Mutating a minibinder against a GatB/YqeY domain-containing protein

Our target is a GatB/YqeY domain-containing protein from a Chloroflexota bacterium.

Target sequence: MSLRDRLKDDVATAMRSGNNQQRDTIRMVLSSLALVEKELKRDANDDETLGVIVKAVKTRKESVDAYTAANRSDLAAAEEAEIAILSVYLPEQLSDADVDALVKEAIAATGAASAKEMGKVMGWLGPKTKGKVDGKVLSGKVTAALAALG

Starting minibinder, 92 residues: GVSPEEVIEKVLEELGKKDLNPGLRLLIFEDEDGTPYGVDVLIDDDEDNPTVYINSWVPGFSDEEHKEVLKEVVKYLKKYLPDYKYKVSYSQ

The predicted pose of the binder on its target:
């Protein structure tokens, strides 16, 4: 069963059970996916579908940060609930040790020697880390590792 | 009989709309930029409790606008599924 089909099945389940937050959260992903598929002129594969979900999670994490900074913990909690709904579709997450090892491997593989080469390191990591680690956490670890070289 | 898929196809034709996401029975509207929105229709033909679940998720609609679209969709669905229970909702 494709990730796309899981999303569709889960919207139907949410409609039957009256779980409105789950319904609306997944519907937003399916709407974004439909726009992607319109440009592709075909159904999205699992990698493309995962990309839509990762972006939806990222956007909500930014909203959590903004609401927290505005002292609106009620709104931040609602966004966190939506993140939890979407997180079930993400692959198994990398441990901190796994991420550290990949960052070390990426620096070695790209030959990066300074922060100026951040883009090379992040480009190498992208396919290997998609949906498996928070992008902000990953970029922070890469920044720290490159700073340690210089 | 008419299958759930055939009912959706007939209702879309009568409404002059497209289903941009086959398999979930979507009734889709597009804004000027091509962003899809619409009505989700789930026909559950359960033998003991046949039910149609309908949700309007059109962005920026007032409560009244959601209700008007839902009323229209229900009207067309009832032509084919008059004996089904209807559970109607909309997204804020």
């Amino acid at each position: 069963m494709s990730l796309r089909d899981r999303l569709k099945d889960d919207v139907a389940t949410a409609m039957r059970s009256g779980n409105n937050q789950q319904r609306d959260t997944i519907r937003m992903v399916l709407s974004s996916l439909a726009l992607v598929e319109k440009e592709l002129k075909r159904d999205a594969n699992d990698d493309e579908t995962l990309g839509v979900i990762v972006k939806a999670v990222k956007t909500r994490k930014e909203s959590v940060d903004a609401y927290t900074a505005a002292n609106r913990s009620d709104l931040a909690a609602a966004e966190e609930a939506e993140i939890a709904i979407l997180s079930v579709y993400l692959p198994e997450q990398l441990s901190d040790a796994d991420v550290d090892a990949l960052v070390k491997e990426a620096i070695a593989a790209t030959g990066a020697a300074s922060a100026k080469e951040m883009g090379k390191v992040m480009g190498w990591l992208g396919p290997k880390t998609k949906g498996k680690v928070d992008g902000k956490v990953l970029s922070g670890k890469v920044t720290a590792a490159l700073a340690a070289l210089g | 009989g008419v299958s759930p898929e055939e009912v959706i196809e007939k209702v879309l034709e009568e409404l002059g709309k497209k289903d941009l996401n086959p398999g979930l029975r979507l009734l889709i509207f597009e804004d000027e930029d091509g962003t899809p929105y619409g009505v989700d229709v789930l026909i559950d033909d359960d033998e003991d409790n046949p039910t149609v679940y309908i949700n309007s998720w059109v962005p920026g609609f007032s409560d009244e606008e959601h209700k008007e679209v839902l009323k229209e969709v229900v009207k067309y669905l009832k032509k084919y599924l008059p004996d089904y229970k209807y559970k109607v909702s909309y997204s804020q």

Every structure and binding change here is a model's prediction, not a measurement.

1. Binding by the L24M/L42A/W57R mutant is predicted to trail far behind that of the starting design, which remains our reference. In that design, binder L42 rests against target A12, M15 and R16, while binder W57 lies against target R27 and S31. The mutant cannot be placed reliably. Alanine may leave a gap, and arginine may repel target R27, but we cannot separate these effects from that of L24M.

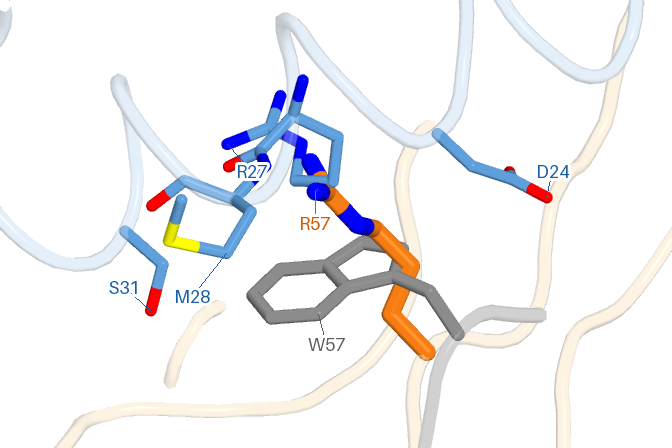
W57R overlaid on the reference pose, with the old side chain in gray, the new one in orange, and target D24, R27, M28 and S31 in blue. Here and below, any dashes link polar atoms that lie close in one sampled model; the text goes by what most predictions agree on, which may be fewer bonds.

2. In comparison to the reference, the binder carrying L24F/Y53E/I54M shows a large predicted loss of affinity. Binder L24 and I54 only graze the target, whereas the ring of Y53 lies against target M15 and R16. Glutamate could in principle pair with that arginine, but no convincing complex emerges. Losing the broad aromatic surface is one plausible cause.

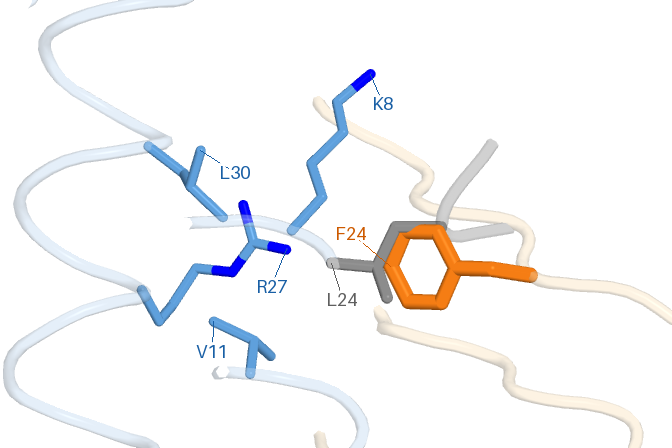
L24F overlaid on the reference pose, with target K8, V11, R27 and L30.

3. Now we look at D40G, and the prediction is that it enhances binding. Binder D40 touches target M15 and forms a salt bridge with target R27; glycine keeps only a faint touch on M15. Hydrogen bonds from binder N21 to target K8 and from binder N55 to target R23 also go. In exchange, binder L24, L26 and I28 settle against target M15, L30 and S31, respectively. In this setting, the added packing seems to outweigh the polar losses. D40G becomes the reference.

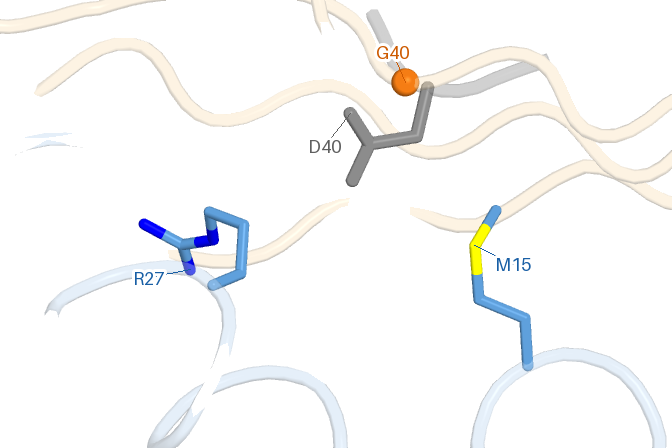
D40G with target M15 and R27.

4. Modelling L42N/W57L/S89A suggests much poorer binding to the target, and gives no dependable arrangement of the pair. Asparagine puts a polar amide where binder L42 meets target A12, M15 and R16. Leucine offers target R27 less surface than tryptophan does, and alanine lacks the hydroxyl with which binder S89 can hydrogen-bond to target R23. Any of these could contribute.

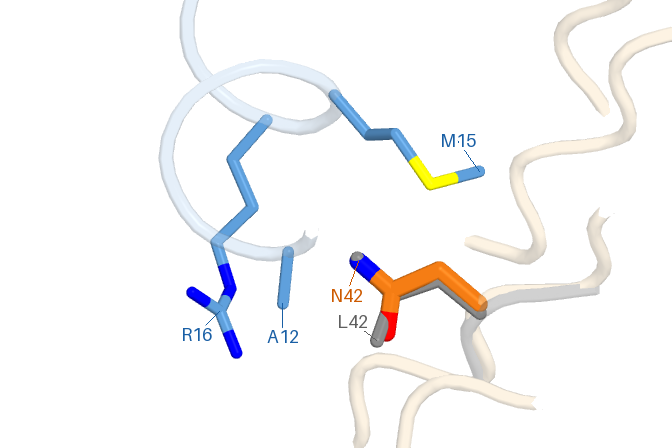
L42N superimposed on the reference pose, beside target A12, M15 and R16.

5. Following I28Y/E30K/S91A, predicted binding is sharply reduced. In the reference, binder I28 sits against target S31 and A34, binder E30 against target L35, and binder S91 hydrogen-bonds to target R23 and D24. The mutant's placement is uncertain, so we can only infer causes. Tyrosine may be too bulky, lysine brings positive charge near target K38, and alanine removes a hydrogen-bonding group.

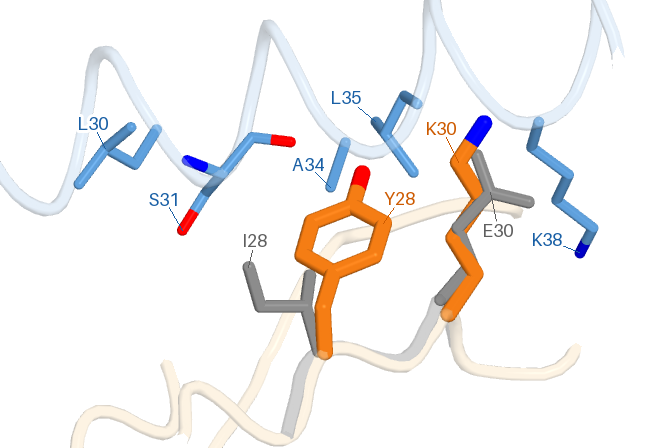
I28Y/E30K overlaid on the reference pose, with target L30, S31, A34, L35 and K38.

6. Binding by the L24F/L42M/Y53R mutant is expected to fall far below that of the reference. All three original binder residues lean on target M15, and L42 and Y53 also meet target R16. No trustworthy complex results. Reshaping the hydrophobic cluster around the methionine may spoil its fit, and the new arginine would sit close to the like charge of target R16.

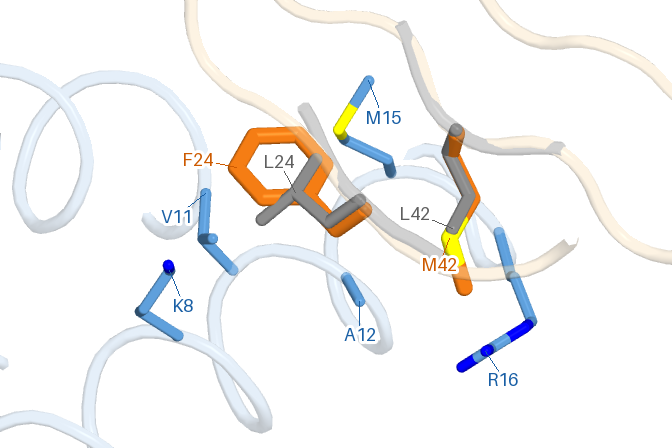
L24F/L42M in the reference pose, with target K8, V11, A12, M15 and R16.

7. Compared with the reference, the binder carrying I28T shows a large loss of computed affinity. This binder loop residue nestles against target S31 and A34. Threonine keeps the branched shape of isoleucine but is smaller and more polar, and the model no longer settles on a binding mode. The loop apparently depends on isoleucine's nonpolar contact, at least with the rest of the sequence as it stands.

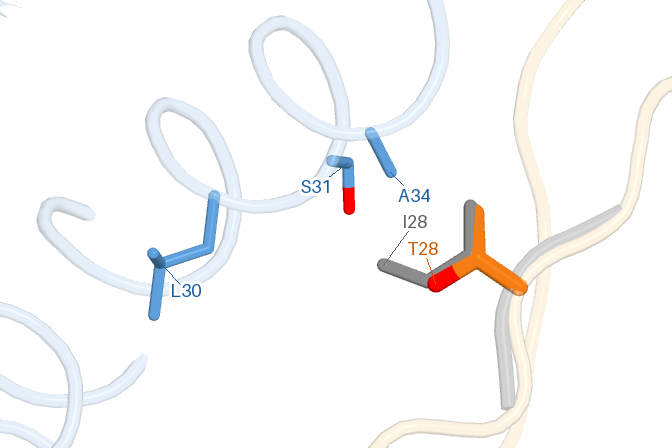
I28T superimposed on the reference pose, near target L30, S31 and A34.

8. We turn to I28F/E30M/Q92L, where the predicted call is greatly reduced binding. Phenylalanine puts a rigid ring where binder I28 meets target S31 and A34. Methionine could suit target L35, the neighbour of binder E30, but removes a negative charge near target K38. The binder's terminal Q92 only brushes target R27. Without a reliable structure for the mutant, we cannot apportion the loss.

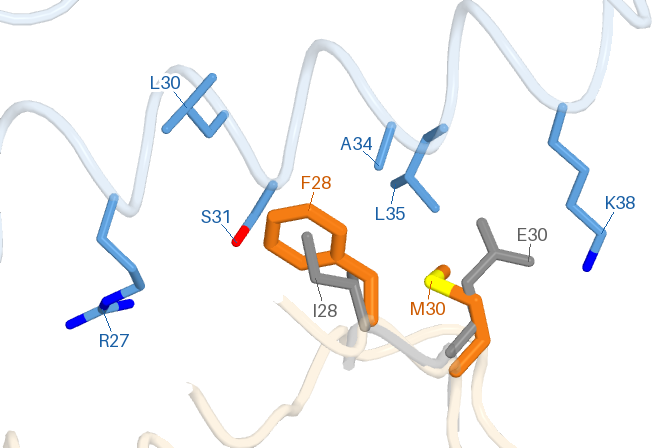
I28F/E30M overlaid on the reference pose, with target R27, L30, S31, A34, L35 and K38.

9. Scoring L27W/I28T/N55Y suggests better predicted binding. Binder N55, on the fourth strand, touches target R23; tyrosine reaches further, lying along target R23 and R27 and hydrogen-bonding to target D24 and R27. Binder T28 hydrogen-bonds to target S31 and contacts target L35. Binder W27 finds no consistent partner, and binder S91 loses its hydrogen bond to target R23. Since I28T alone is unfavorable, its companions seem to change what the loop needs. All three mutations enter the reference.

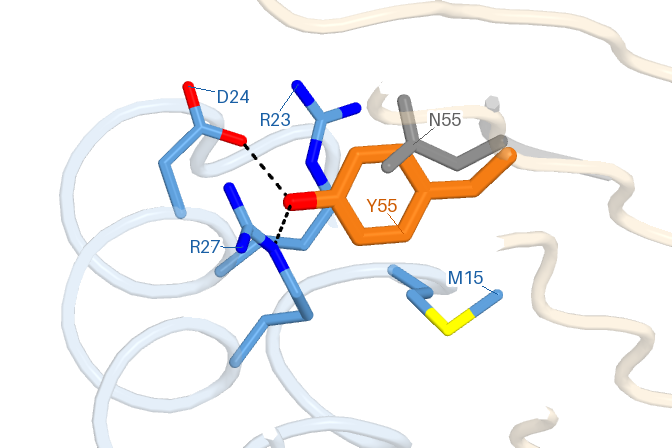
N55Y with target M15, R23, D24 and R27.

10. Following T28I, modelled binding is severely reduced. Restoring isoleucine removes the hydroxyl that binder T28 offers target S31, and the complex becomes uncertain. Set this beside mutant 7: the same exchange is costly in opposite directions in two backgrounds. We can infer that binder W27, Y55 or both alter how the loop sits, and with it which side chain fits.

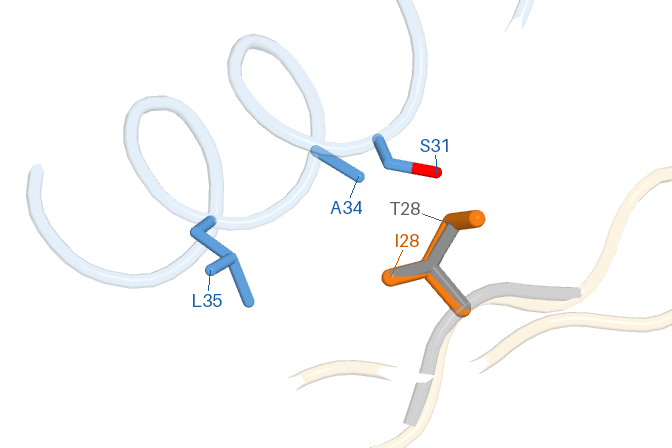
T28I in the reference pose, with target S31, A34 and L35.

11. Binding by the L24I mutant is predicted to lag far behind that of the reference. Binder L24, on the first strand, now rests against target K8 and M15. Isoleucine has the same size and similar hydrophobicity, yet yields no reliable placement. It branches closer to the backbone, so the position probably depends on leucine's particular shape.

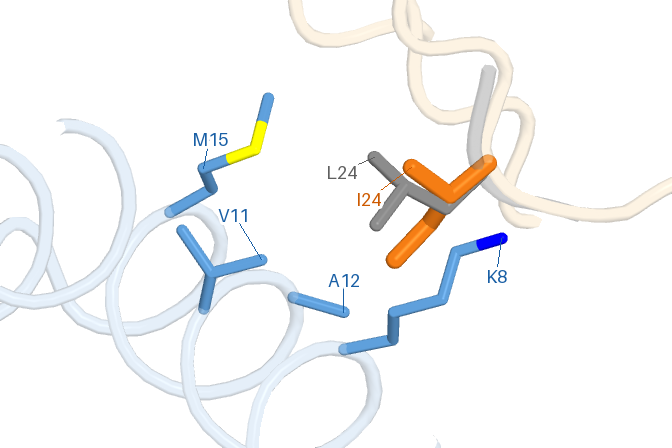
L24I overlaid on the reference pose, with target K8, V11, A12 and M15.

12. Relative to the reference, the binder carrying Y55F/S89M/S91D shows a predicted loss of affinity. Binder F55 stays against target R23 and R27 and adds M15, but the tyrosine's hydrogen bonds to target D24 and R27 disappear. Binder M89 trades a hydrogen bond to target R23 for packing against it and target M15. Binder D91 gains a salt bridge and a backbone hydrogen bond with target R23, plus a hydrogen bond to target N20, and binder L24 reaches target V11. These gains apparently do not repay the hydrogen bonds given up.

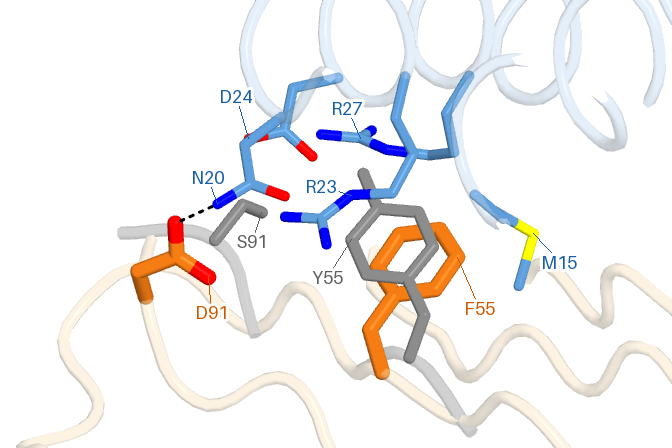
Y55F/S91D with target M15, N20, R23, D24 and R27.

13. Next is L24G, and the prediction is much weaker binding. Glycine removes the side chain that meets target K8 and M15, and it may also loosen the binder's first strand. No well-defined complex remains. Together with L24I, this suggests that the position needs both hydrophobic bulk and a matching shape.

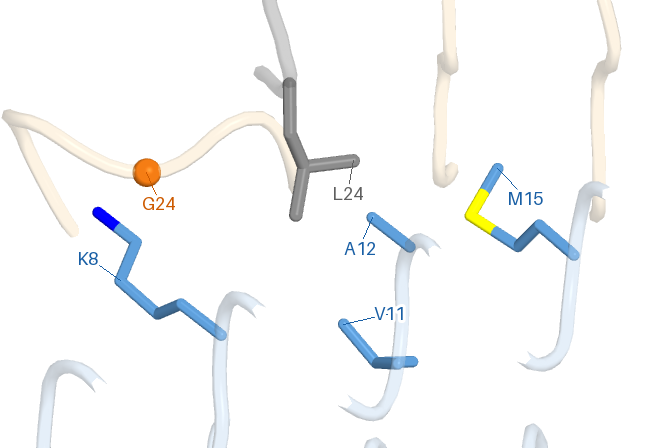
L24G superimposed on the reference pose, with target K8, V11, A12 and M15.

14. Modelling D44E suggests essentially unchanged binding. In the reference, binder D44 scarcely reaches target R16. The longer glutamate lies against that arginine and forms a salt bridge, but binder L42 loses its own contact with it. The gain and loss may cancel, and the reference keeps D44.

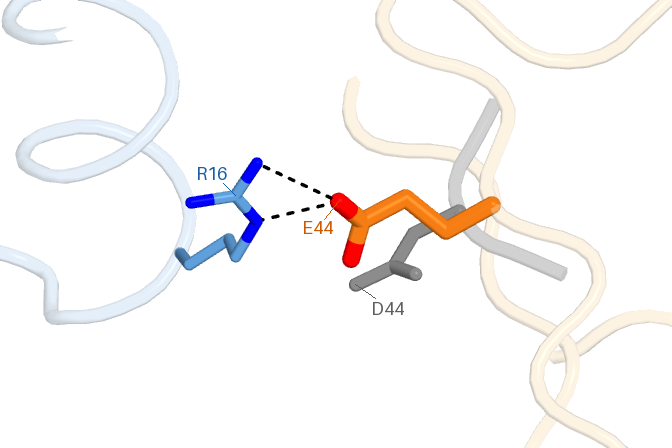
D44E with target R16.

15. Following P36L/G40D/Y55D, predicted binding drops steeply. Leucine replaces the binder proline that touches target L35, aspartate returns beside target M15, and another aspartate replaces the ring lying along target R23 and R27. Acids might seem suited to those arginines, but the model cannot place this mutant with confidence. Carboxylates on neighbouring strands may repel each other, or the lost ring or proline may matter.

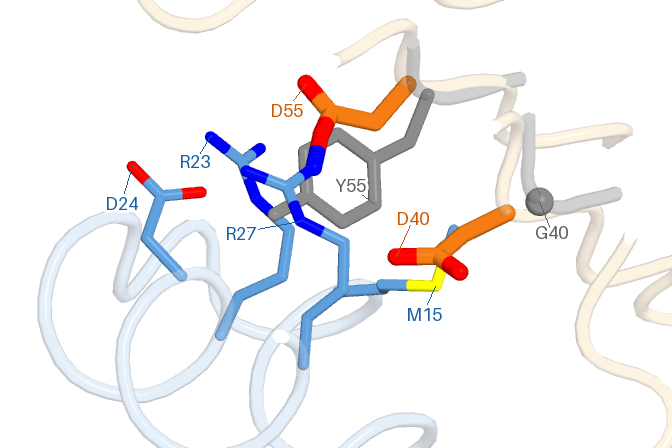
Y55D/G40D with target M15, R23, D24 and R27.

16. Binding by the W57G mutant is computed to fall far short of that of the reference. Binder W57 lies against target R27 and hydrogen-bonds to target S31. Glycine has no side chain for either job, and the binding mode becomes unclear. This single mutation isolates the tryptophan's importance, probably as a broad, flat partner for the arginine, although glycine may also weaken the strand.

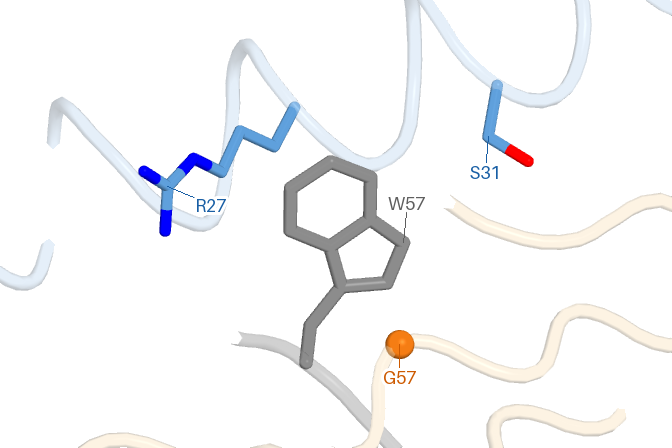
W57G with target R27 and S31.

17. In comparison to the reference, the binder carrying D44E/Y53Q/W57D shows a large loss of expected affinity, with no credible complex. D44E alone is about neutral, so suspicion falls on the other two mutations. They remove the binder's rings from target M15 and R16 and from target R27. Polar or acidic side chains seem poor substitutes for that aromatic surface, even beside arginines.

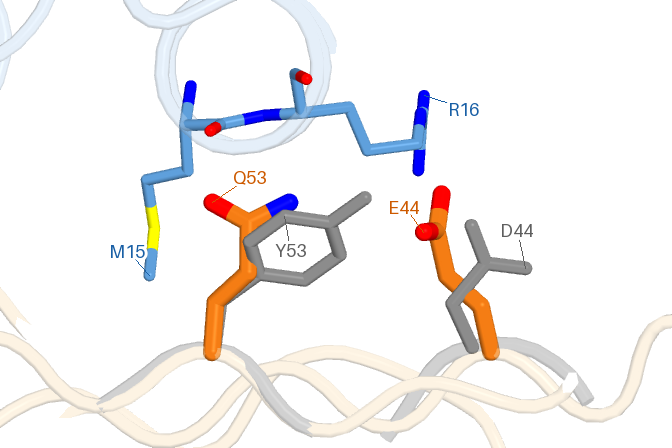
Y53Q/D44E overlaid on the reference pose, with target M15 and R16.

18. We look at G40D/Y55N/Y90H, and the predicted call is enhanced binding. Binder D40 contacts target M15 and R27 and regains its salt bridge to R27. Binder N55 gives up the tyrosine's wider reach but hydrogen-bonds to target R23, which binder position 90 only grazes before and after. Binder T28 switches its hydrogen bond from target S31 to R27, and binder L26 shifts from target L30 to K8. Binder W57 settles against target S31, while binder L24 leaves target M15. Given mutants 3 and 15, the value of D40 seems to depend on its neighbours, and no single mutation can take the credit. This mutant becomes the reference.

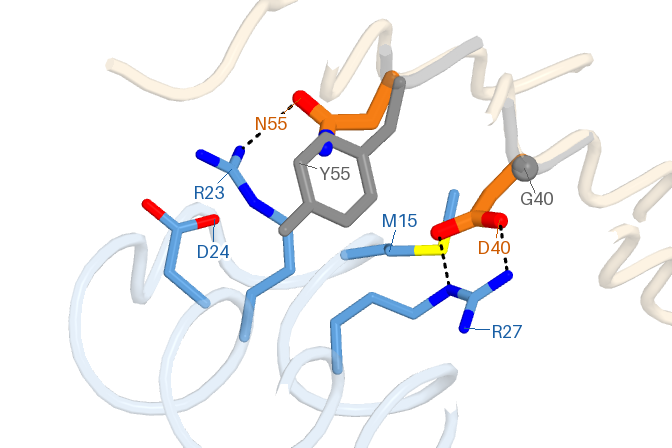
Y55N/G40D with target M15, R23, D24 and R27.

The best design overall is mutant 18: GVSPEEVIEKVLEELGKKDLNPGLRLWTFEDEDGTPYGVDVLIDDDEDNPTVYINSWVPGFSDEEHKEVLKEVVKYLKKYLPDYKYKVSHSQ

Its interface is modelled with confidence, and its predicted binding is far better than that of the start. Because positions 40 and 55 return to their original residues, the net change is just L27W/I28T/Y90H. In this complex, binder W27 makes a backbone hydrogen bond with target R27.

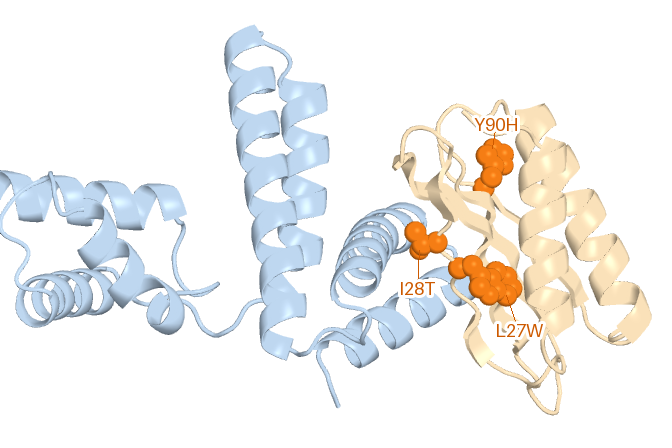
The whole final complex, with the target in pale blue, the binder in pale orange, and side chains that differ from the start as orange spheres.

So what does this target want? The predictions favor a binder that covers its positively charged helical face with closely fitted hydrophobic and aromatic side chains. Single mutations make the case for binder L24, against target K8, and binder W57, against target R27 and S31. Binder L42 and Y53, around target M15 and R16, also look worth keeping, though that evidence comes from combined mutations.

Around this packing, the favored design pairs binder E30, D40 and D44 with target K38, R27 and R16, respectively. Small polar residues supply hydrogen bonds: binder N55 and S89 to target R23, binder S91 to target D24, and binder T28 to target R27. Positions 28, 40 and 55 are best judged in context; threonine at 28, for instance, is favored only in designs that also carry W27.

The predictions argue against reshaping or removing the binder's L24 side chain and stripping away its W57 ring. More tentatively, they disfavor polar replacements for L42 or Y53, large rings at position 28, and trading the hydrogen bonds at 55 and 89 for nonpolar contact.